Interviewer: The target is the predicted ATPase from Prevotella denticola, with this sequence: MPGEYIRSFLLSKAVCTDTENNRIRRDKRYEEELKAMYIPASYMSVPVNERFAQIVKDKKENEIIAILKVLDPRVIDMQLVDTELLVDIGLSHRLPVNVMGDGMRKLISIILSVYSCKDGVLMIDEVDNGFHYTTMPLLWKALLTAAKANNTQVFVTSHNIDSLRGLSKVLEEDDNARFRNLVAAHKLVNDADGNLQSFRYDYEAFDYSIKQELEIR
The starting binder, our first parent, is: GSSKFLGSYFSSSDSYSLIVINEYSPEEQIKQLLQVVKSKEDPEEQERLLKMVIDIGLANGYSKEETKKIIEEFLKKYPDPELREIFERILEES

Folding the sequences together gives this model.
């Protein structure tokens, strides 16, 4: 069951304790201390209903709606009715999430997961799998917005330069300058001898490297 | 075409990119990621994620031995025979 990832983690006796800095606030039981989640390349297993329900209990649903408006300004509201998550975009009927465009469905899944990992960690595998490249800037902006608001550390893998170009586009905009210091890119490459090499890029190095990929080709 | 150069290439057949948002110190990153690895029920997911943890350690300048030590300390605090077997297998393969 998709929602059991969080519960299974909390029950697994995996404990991350910070005994010096935030012991009282973050010193939960071994099963409850650190929120951690994984979004596989197929995001369809993400338990959106359960995550949204908890977000509503925490009164954070309007933050979600504001983020979704970045991708689709028509978004007015989200509601969970029975077992179906519905989005209001101003039509005569609310739409189930599963009939919305691919970018909106993935954005909803990711953003609800970030909000479920406040002060925790989220791993997203192959973020660009199955996407049209024009959607990626909006996904990155929404992800950065949500991660900053929740102090969520996010690890994202990608094999696709178009996904990274989307990130570069977001970070180049002056309105998004607040995100530049939050992002680090790491390139992991096997050299000719089979030894793993790693290269870390802050914003400026990342932006330069993306531009060089375009011009060197 | 894939690049043959070592360096700053972000898309090639022999490489992948890892984007980190709200990056913590390297040791804290490793500890947090090990909680994610332990939280999975699927051993194949655990193996994939544990390989990523090891890659992050190397990316941040830790030797394999230094990252192994952090993982050993984690497994002593949170015993998990199945995860230990996966970890040991991965290190022997490298």
């Amino acid at each position: 069951m998709p929602g059991e990832y969080i519960r299974s983690f909390l029950l697994s006796k995996a404990v991350c304790t910070d005994t010096e800095n935030n012991r009282i606030r973050r010193d939960k039981r071994y099963e409850e201390e650190l929120k951690a989640m994984y979004i596989p390349a197929s995001y369809m297993s993400v338990p959106v209903n359960e995550r949204f329900a908890q977000i509503v209990k925490d009164k954070k649903e309007n933050e979600i709606i504001a983020i979704l408006k970045v991708l689709d300004p028509r978004v007015i509201d989200m509601q969970l009715v029975d077992t179906e998550l519905l989005v209001d975009i101003g039509l005569s009927h609310r739409l189930p999430v599963n009939v919305m465009g691919d970018g909106m469905r993935k954005l909803i899944s990711i953003i609800l997961s970030v909000y479920s990992c406040k002060d925790g960690v989220l791993m997203i595998d192959e973020v660009d799998n199955g996407f049209h490249y024009t959607t990626m800037p909006l996904l990155w902006k929404a992800l950065l917005t949500a991660a900053k608001a929740n102090n969520t550390q996010v690890f994202v893998t990608s094999h696709n330069i178009d996904s990274l170009r989307g990130l570069s586009k977001v970070l180049e905009e002056d309105d998004n300058a607040r995100f530049r210091n939050l992002v680090a890119a790491h390139k992991l490459v096997n050299d000719a001898d089979g030894n793993l090499q790693s290269f870390r890029y802050d914003y400026e190095a990342f932006d330069y490297s993306i531009k060089q990929e375009l011009e060197i080709r | 075409g894939s690049s043959k150069f070592l360096g700053s290439y972000f898309s090639s057949s022999d490489s992948y990119s890892l984007i980190v948002i709200n990056e913590y110190s390297p040791e804290e990153q490793i500890k947090q990621l090990l909680q994610v690895v332990k939280s999975k029920e699927d051993p194949e997911e655990q193996e994939r994620l544990l390989k990523m943890v090891i890659d992050i350690g190397l990316a941040n300048g830790y030797s394999k031995e230094e990252t192994k030590k952090i993982i050993e300390e984690f497994l002593k605090k949170y015993p998990d025979p199945e995860l230990r077997e996966i970890f040991e297998r991965i290190l022997e393969e490298s």
Every structure and every binding verdict we discuss is computed, and none has been measured. Take the double mutant p.Ile19Lys/p.Lys77Arg: does it tend to improve or spoil binding?

Designer: Ile19 sits in strand 1 of the binder and Lys77 in helix 3. The parent has no settled predicted placement on the target, so neither residue has contacts I can name. The pair is predicted to spoil binding. The mutant has no settled placement either, so the contacts can't say why. The parent stays.

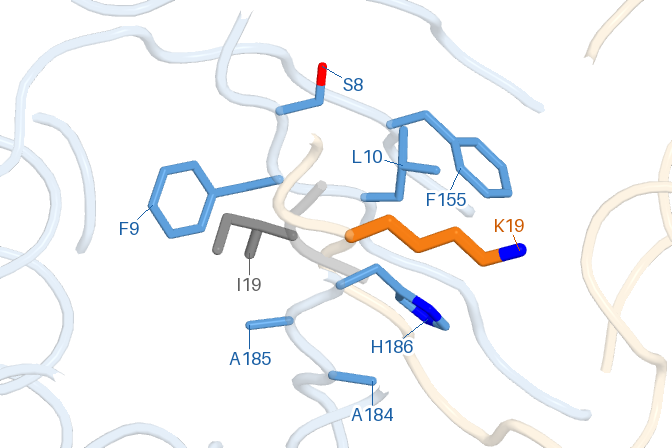
Close-up of p.Ile19Lys, with the old side chain gray, the new one orange and target residues including Phe155, Ala184 and His186 in blue. Dashes in these pictures mark polar contacts in a single prediction; the text goes by what most predictions agree on, which may be fewer bonds.

Interviewer: Next is p.Tyr9His/p.Val20Leu. A help, a hindrance, or neither?

Designer: Tyr9 is in a loop and Val20 in strand 1, again without contacts to describe in the parent. Neither, really: predicted binding stays about the same. The mutant still lacks a dependable placement, so there is nothing to explain, and the swaps are not kept.

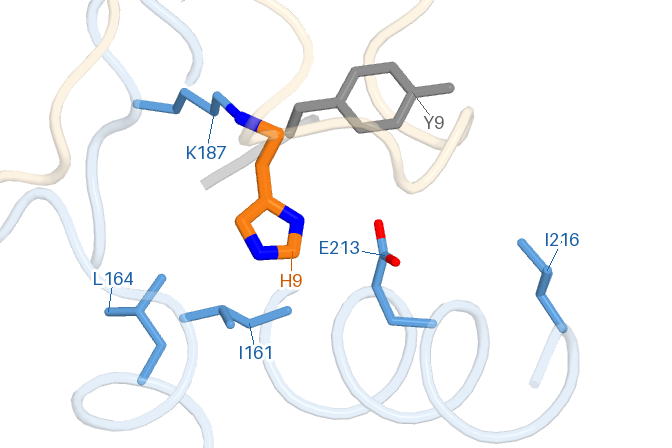
Close-up of p.Tyr9His, with the target's Ile161, Leu164 and Lys187 among the residues drawn.

Interviewer: Is p.Asn60Leu a gain-of-affinity substitution?

Designer: Asn60 lies in helix 2, and it too has no reliable contact in the parent. Yes, predicted affinity improves, and by a large margin. The binder now has a modelled placement, in which Leu60 rests against the target's Phe155. Probably a nonpolar side chain suits that aromatic neighbor better than polar asparagine does. This mutant becomes the parent.

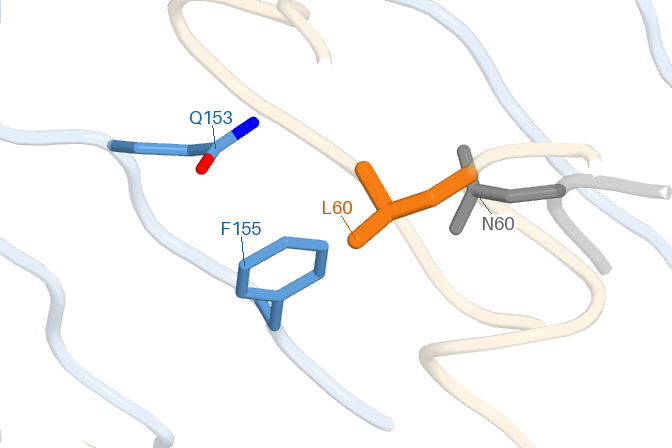
Close-up of p.Asn60Leu, the old binder laid onto the new pose, with the target's Gln153 and Phe155.

Interviewer: On that new parent, does p.Asp14Glu/p.Val20Phe make the binder stickier?

Designer: Asp14, in a loop, only grazes the target's Leu188, Val189 and Asn190. Val20, in strand 1, packs against Phe155 and shares a backbone-to-backbone hydrogen bond with Ala184. The prediction is no, less sticky. Phe20 keeps both contacts and adds His186, but binder residue Leu18 loses Phe155, Asn22 loses a bond to Gln153 and Glu23 loses one to His186. The bulkier ring may disturb its neighbors, though the swaps aren't separated. The parent stands.

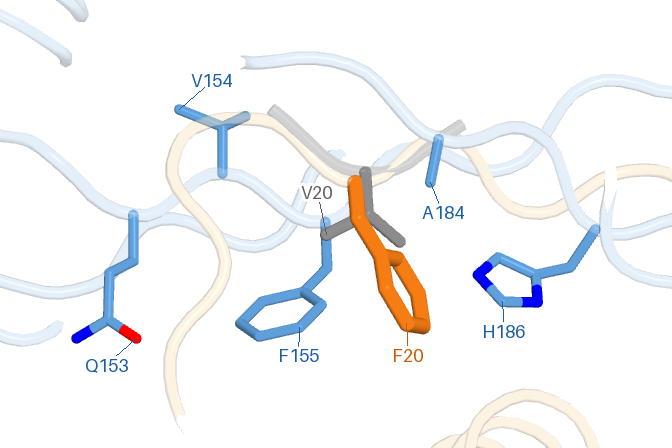
Close-up of p.Val20Phe, with the target's Phe155, Ala184 and His186 among the residues drawn.

Interviewer: What is the effect of p.Leu33Phe/p.Ile56Phe on affinity?

Designer: Leu33, in helix 1, packs on the target's Val121 and Met123. Ile56, in helix 2, packs on Met123 and Phe155. Predicted affinity decreases. Phe33 touches Met123 and Phe155, while Phe56 finds no steady partner. The pose shifts: Val36 gains Val121, but Tyr16 loses Thr157 and Leu60 loses Phe155. Two larger side chains may not fit where the smaller ones did. Neither is carried forward.

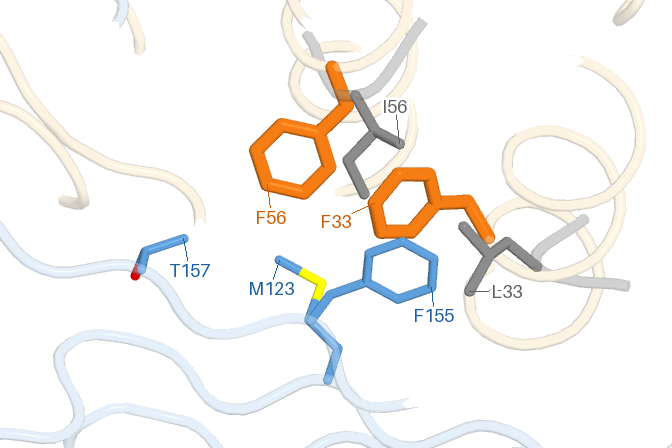
Close-up of p.Leu33Phe/p.Ile56Phe, the old binder laid onto the new pose, with the target's Met123, Phe155 and Thr157.

Interviewer: Does p.Glu23Arg/p.Asp55Pro tend to improve or spoil binding?

Designer: Glu23, in a loop, hydrogen-bonds to the target's His186 and forms a salt bridge with Arg200. Asp55, in helix 2, packs on Leu188. The pair is predicted to spoil binding badly. Arg23 makes only slight contact with Gln153, while Pro55 touches Leu188 and Leu196. Reversing the charge near Arg200 is a likely part of the trouble, but proline in a helix could be too. We keep the parent.

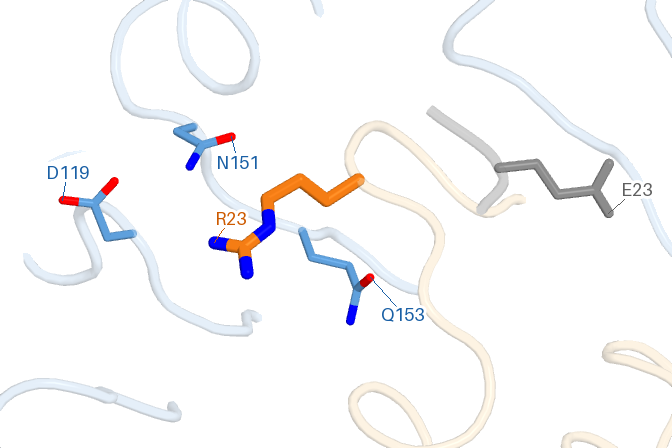
Close-up of p.Glu23Arg, the old binder laid onto the new pose, with the target's Asp119, Asn151 and Gln153.

Interviewer: Your verdict on p.Ile19Met alone?

Designer: In this parent, Ile19 packs among the target's Trp140, Leu164, Leu167 and Ala185, and its backbone bonds to that of Val156. A hindrance, and a severe one by prediction: the settled placement disappears. Methionine is also nonpolar, so greasiness alone can't be the issue. Its more flexible shape may suit the pocket less well. The swap is dropped.

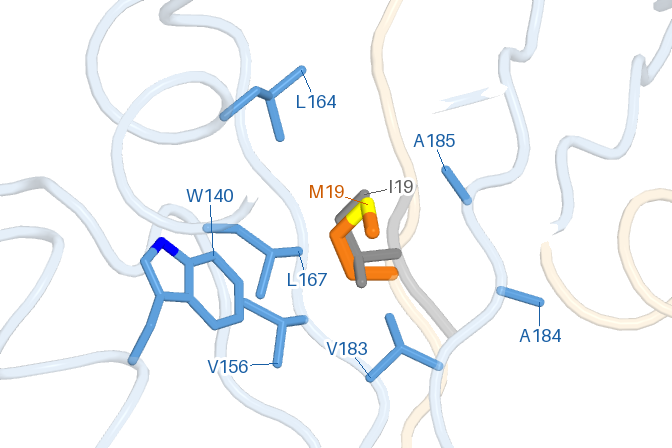
Close-up of p.Ile19Met, with the target's Trp140, Val156, Leu164 and Leu167 among the residues drawn.

Interviewer: And p.Leu18Lys/p.Ile19Met: is that a gain of affinity?

Designer: Leu18 is next door in strand 1, packing on the target's Phe155 and Leu188, with a backbone-to-backbone bond to His186. Ile19 has the contacts I just gave. No, predicted affinity falls sharply, and the placement is lost again. Met19 alone already does that, so Lys18's share can't be read. The parent remains.

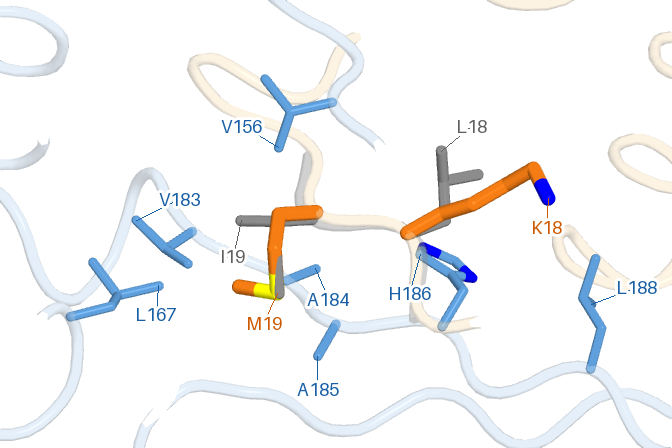
Close-up of p.Leu18Lys/p.Ile19Met, with the target's Val156, Ala185, His186 and Leu188 among the residues drawn.

Interviewer: Does p.Asn22Leu make the binder stickier?

Designer: Asn22 is in the loop after strand 1. Its side chain hydrogen-bonds to the backbone of the target's Ala147 and Thr152, and its own backbone bonds to Gln153 and Leu182. The model says less sticky. Leu22 packs on Asn151, Thr152 and Leu182 but keeps only the Leu182 bond, and the pose shifts, moving Phe10 from Ile161 and Leu164 to Leu188 and Leu196. Leucine's side chain can't hydrogen-bond, which probably matters. Asn22 stays.

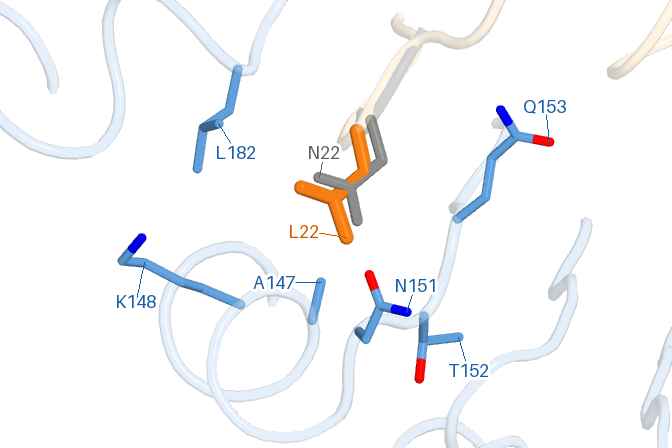
Close-up of p.Asn22Leu, with the target's Ala147, Asn151, Thr152 and Leu182 among the residues drawn.

Interviewer: Evaluate p.Phe10Asn/p.Val36Ile.

Designer: Phe10, in a loop, packs on the target's Ile161 and Leu164. Val36, in helix 1, packs on the target's Ala36. Predicted affinity decreases. Asn10 has no steady contact, while Ile36 keeps Ala36 and adds Val121. The pose shifts, and Leu60 loses Phe155. Losing a large aromatic from a nonpolar patch is the likelier cause, though the pair leaves that open. Neither swap is kept.

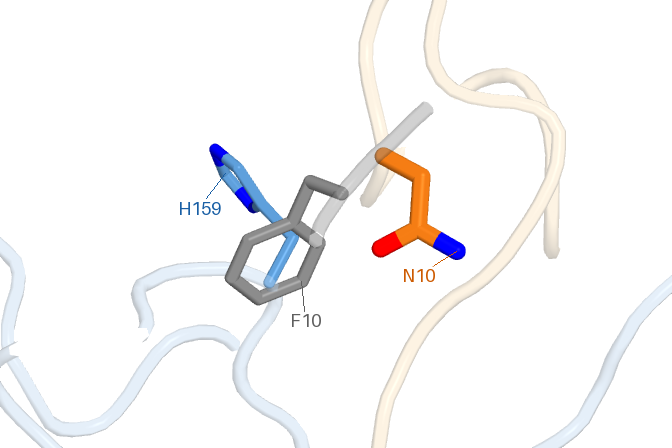
Close-up of p.Phe10Asn, the old binder laid onto the new pose, with the target's His159.

Interviewer: Would p.Glu23Asn/p.Tyr24Phe improve or spoil binding?

Designer: Glu23 has its bond to the target's His186 and its salt bridge with Arg200. Tyr24, beside it, packs on Gln153 and bonds to it through its backbone. The prediction is that the pair spoils binding. Asn23 just grazes Leu182, and Phe24 still packs on Gln153 without the bond. A new salt bridge from the binder's Arg48 to Glu126 doesn't rescue it. Neutral asparagine can't replace the charge pairing with Arg200, a plausible reason. The parent holds.

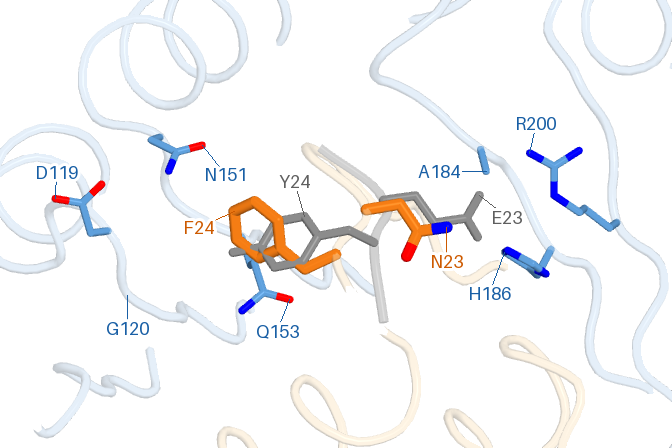
Close-up of p.Glu23Asn/p.Tyr24Phe, with the target's Gln153, His186 and Arg200 among the residues drawn.

Interviewer: p.Ser17Leu: help, hindrance, or neither?

Designer: Ser17, in strand 1, packs on the target's Leu164 and shares a backbone-to-backbone bond with Ser158. A hindrance, by prediction. Leu17 keeps both contacts, and the one listed loss is Ile19's packing on Leu164. That is a thin explanation, so I leave the cause open. Serine stays.

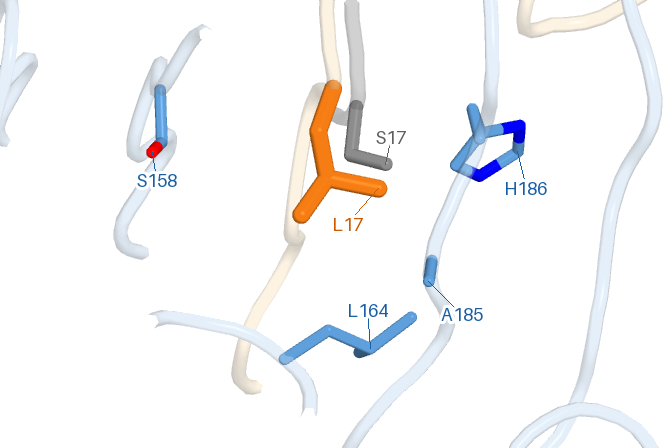
Close-up of p.Ser17Leu, with the target's Ser158, Leu164, Ala185 and His186.

Interviewer: Is p.Ile21Val a gain?

Designer: Ile21, also in strand 1, packs on the target's Leu143, Leu144 and Val154, and bonds backbone to backbone with Val154. No, predicted affinity drops. Val21 keeps everything except Leu143. The smaller side chain probably fills the nonpolar pocket less well. Isoleucine stays in the parent.

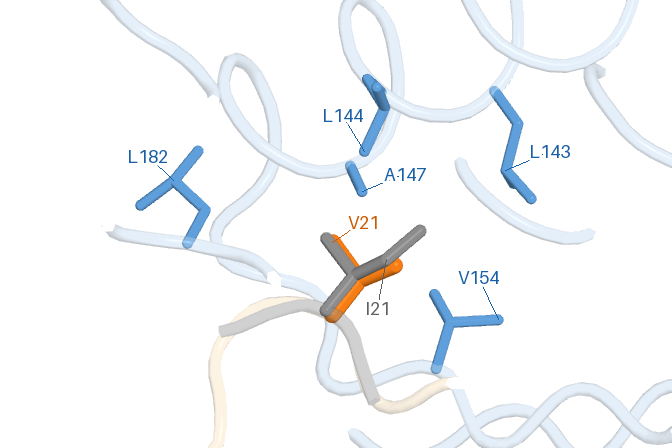
Close-up of p.Ile21Val, with the target's Leu143, Leu144 and Val154 among the residues drawn.

Interviewer: Does p.Gln32Arg make it stickier?

Designer: Gln32, in helix 1, packs on the target's Leu34. Yes, much stickier, according to the prediction. Arg32 keeps Leu34, adds Val121, and hydrogen-bonds to Gln153 and to the backbone of Gly120. Its longer side chain likely reaches partners glutamine doesn't. Elsewhere contacts are traded: Leu33 loses Val121 and Met123, while Val36 gains Tyr38. This mutant is the new parent.

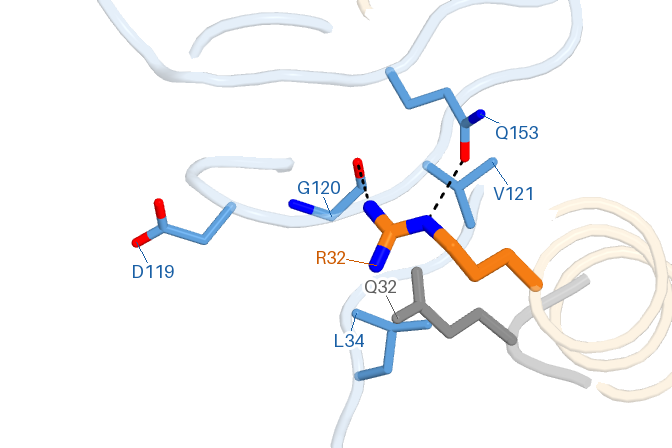
Close-up of p.Gln32Arg, the old binder laid onto the new pose, with the target's Leu34, Gly120, Val121 and Gln153 among the residues drawn.

Interviewer: Back to position 17 on this parent. What does p.Ser17Met do to affinity?

Designer: Ser17 still has Leu164 and the backbone bond to Ser158. There is no discernible effect on predicted affinity. Met17 keeps both and adds the target's His186, Lys187 and Phe206, so extra contacts alone don't guarantee a gain. The swap isn't adopted.

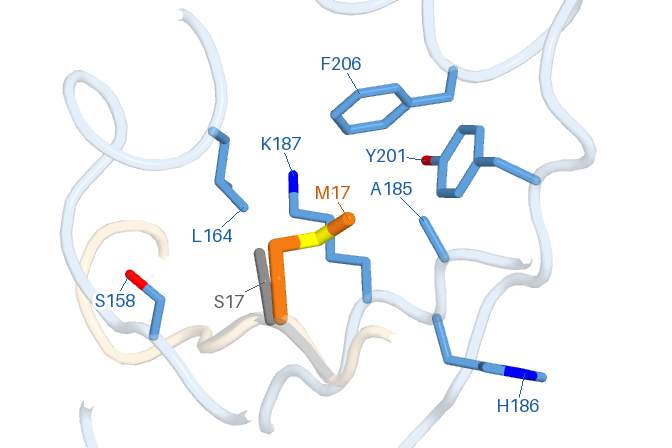
Close-up of p.Ser17Met, with the target's Leu164, His186, Lys187 and Phe206 among the residues drawn.

Interviewer: Does p.Val20Ala/p.Asn22Gln improve or spoil binding?

Designer: Val20 packs on the target's Phe155, and Asn22 holds its hydrogen bonds around Ala147, Thr152, Gln153 and Leu182. The pair is predicted to spoil binding severely. Yet Ala20 still touches Phe155 and Gln22 keeps the bonds. Arg32 loses Gly120 and Leu18 loses His186, but these changes hardly account for so large a drop. Both swaps are discarded.

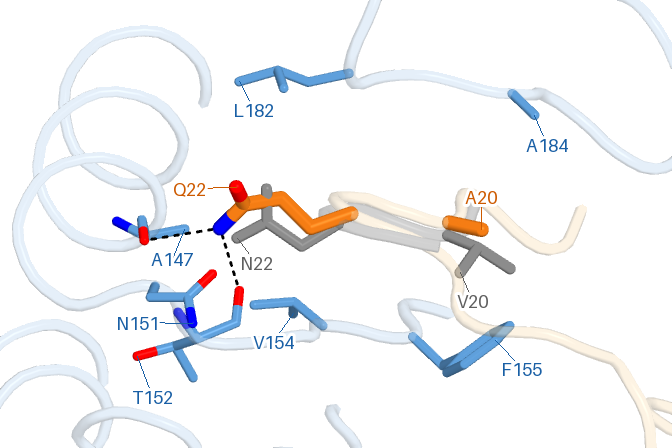
Close-up of p.Val20Ala/p.Asn22Gln, with the target's Ala147, Thr152, Phe155 and Leu182 among the residues drawn.

Interviewer: Your verdict on p.Ser15Asp/p.Gln29Thr?

Designer: Ser15, at the start of strand 1, packs on the target's Val189. Gln29, in helix 1, hydrogen-bonds to Gln153 and packs on Phe155. A hindrance, and a large one in the predictions. Both new residues keep those contacts, but the pose shifts and Arg32 again loses Gly120. A charge beside nonpolar Val189 may be unwelcome, though the pair can't settle it. The parent is unchanged.

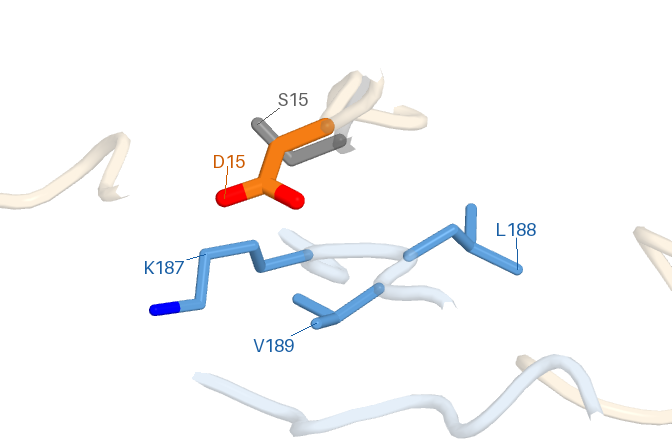
Close-up of p.Ser15Asp, with the target's Lys187, Leu188 and Val189.

Interviewer: Is p.Ser17Phe/p.Asp55Glu a gain-of-affinity mutant?

Designer: Ser17 has the same two contacts as before, and Asp55 now packs on the target's Leu196. Yes, predicted affinity improves, plainly though not hugely. Phe17 keeps Ser158 and Leu164 and adds Ile161 and Lys187. Glu55 stays on Leu196, and the pose shifts so that Tyr78 reaches Glu31. The aromatic ring may suit this patch better than leucine or methionine, but Glu55 could contribute. Both swaps go into the parent.

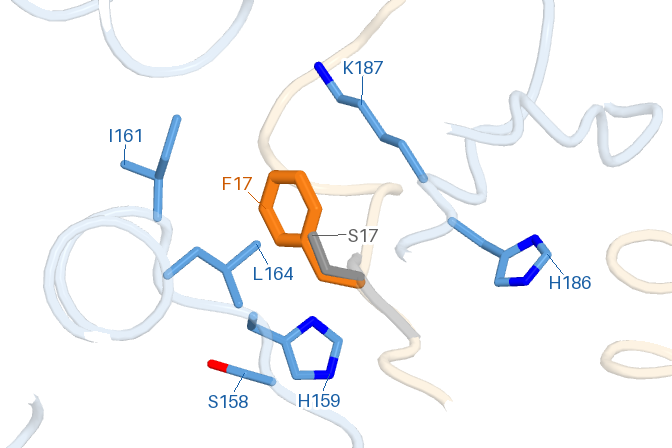
Close-up of p.Ser17Phe, with the target's Ser158, Ile161, Leu164 and Lys187 among the residues drawn.

Interviewer: So where does the design end up?

Designer: This last mutant is the overall best, predicted to bind far better than the start. It carries p.Ser17Phe, p.Gln32Arg, p.Asp55Glu and p.Asn60Leu: GSSKFLGSYFSSSDSYFLIVINEYSPEEQIKRLLQVVKSKEDPEEQERLLKMVIEIGLALGYSKEETKKIIEEFLKKYPDPELREIFERILEES

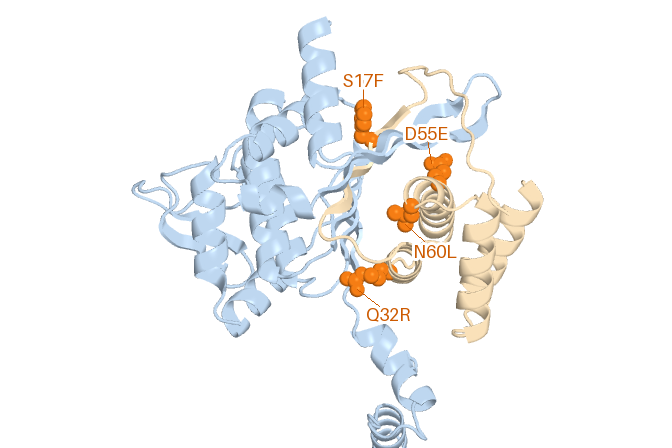
The whole modelled complex, target pale blue and binder pale orange, with side chains that differ from the start shown as orange spheres.

Interviewer: What does this target want from a binder?

Designer: The predictions favor a strand, binder residues 16 to 21, bonded backbone to backbone with the target, with nonpolar side chains on it. Ile19 and Ile21 fill the pocket around Trp140, Leu143, Leu144, Leu164 and Leu167. Methionine at 19 and valine at 21 each do worse alone. Leu18 and Val20 cover Phe155, but their swaps were only tried in pairs, so their limits are less certain. At 17, phenylalanine looks promising, with the Glu55 caveat; leucine does worse and methionine changes little.

Next to the strand, position 22 favors asparagine, whose side chain bonds to the target's backbone; leucine fails there. Position 23 seems to want a negative charge facing Arg200, since arginine and asparagine both accompany losses, though always with a second swap. In helix 1, a long, positively charged arginine at 32 is the best-supported polar choice, reaching Asp119, Gly120 and Gln153. Leu60 brings a large predicted gain, although its contact with Phe155 is absent from the final pose, so its role there is unclear.

What to avoid, on these predictions, is disturbing the strand's nonpolar side chains, giving up the hydrogen bonds at 22, or putting a positive charge near Arg200. And a longer contact list isn't proof of tighter binding.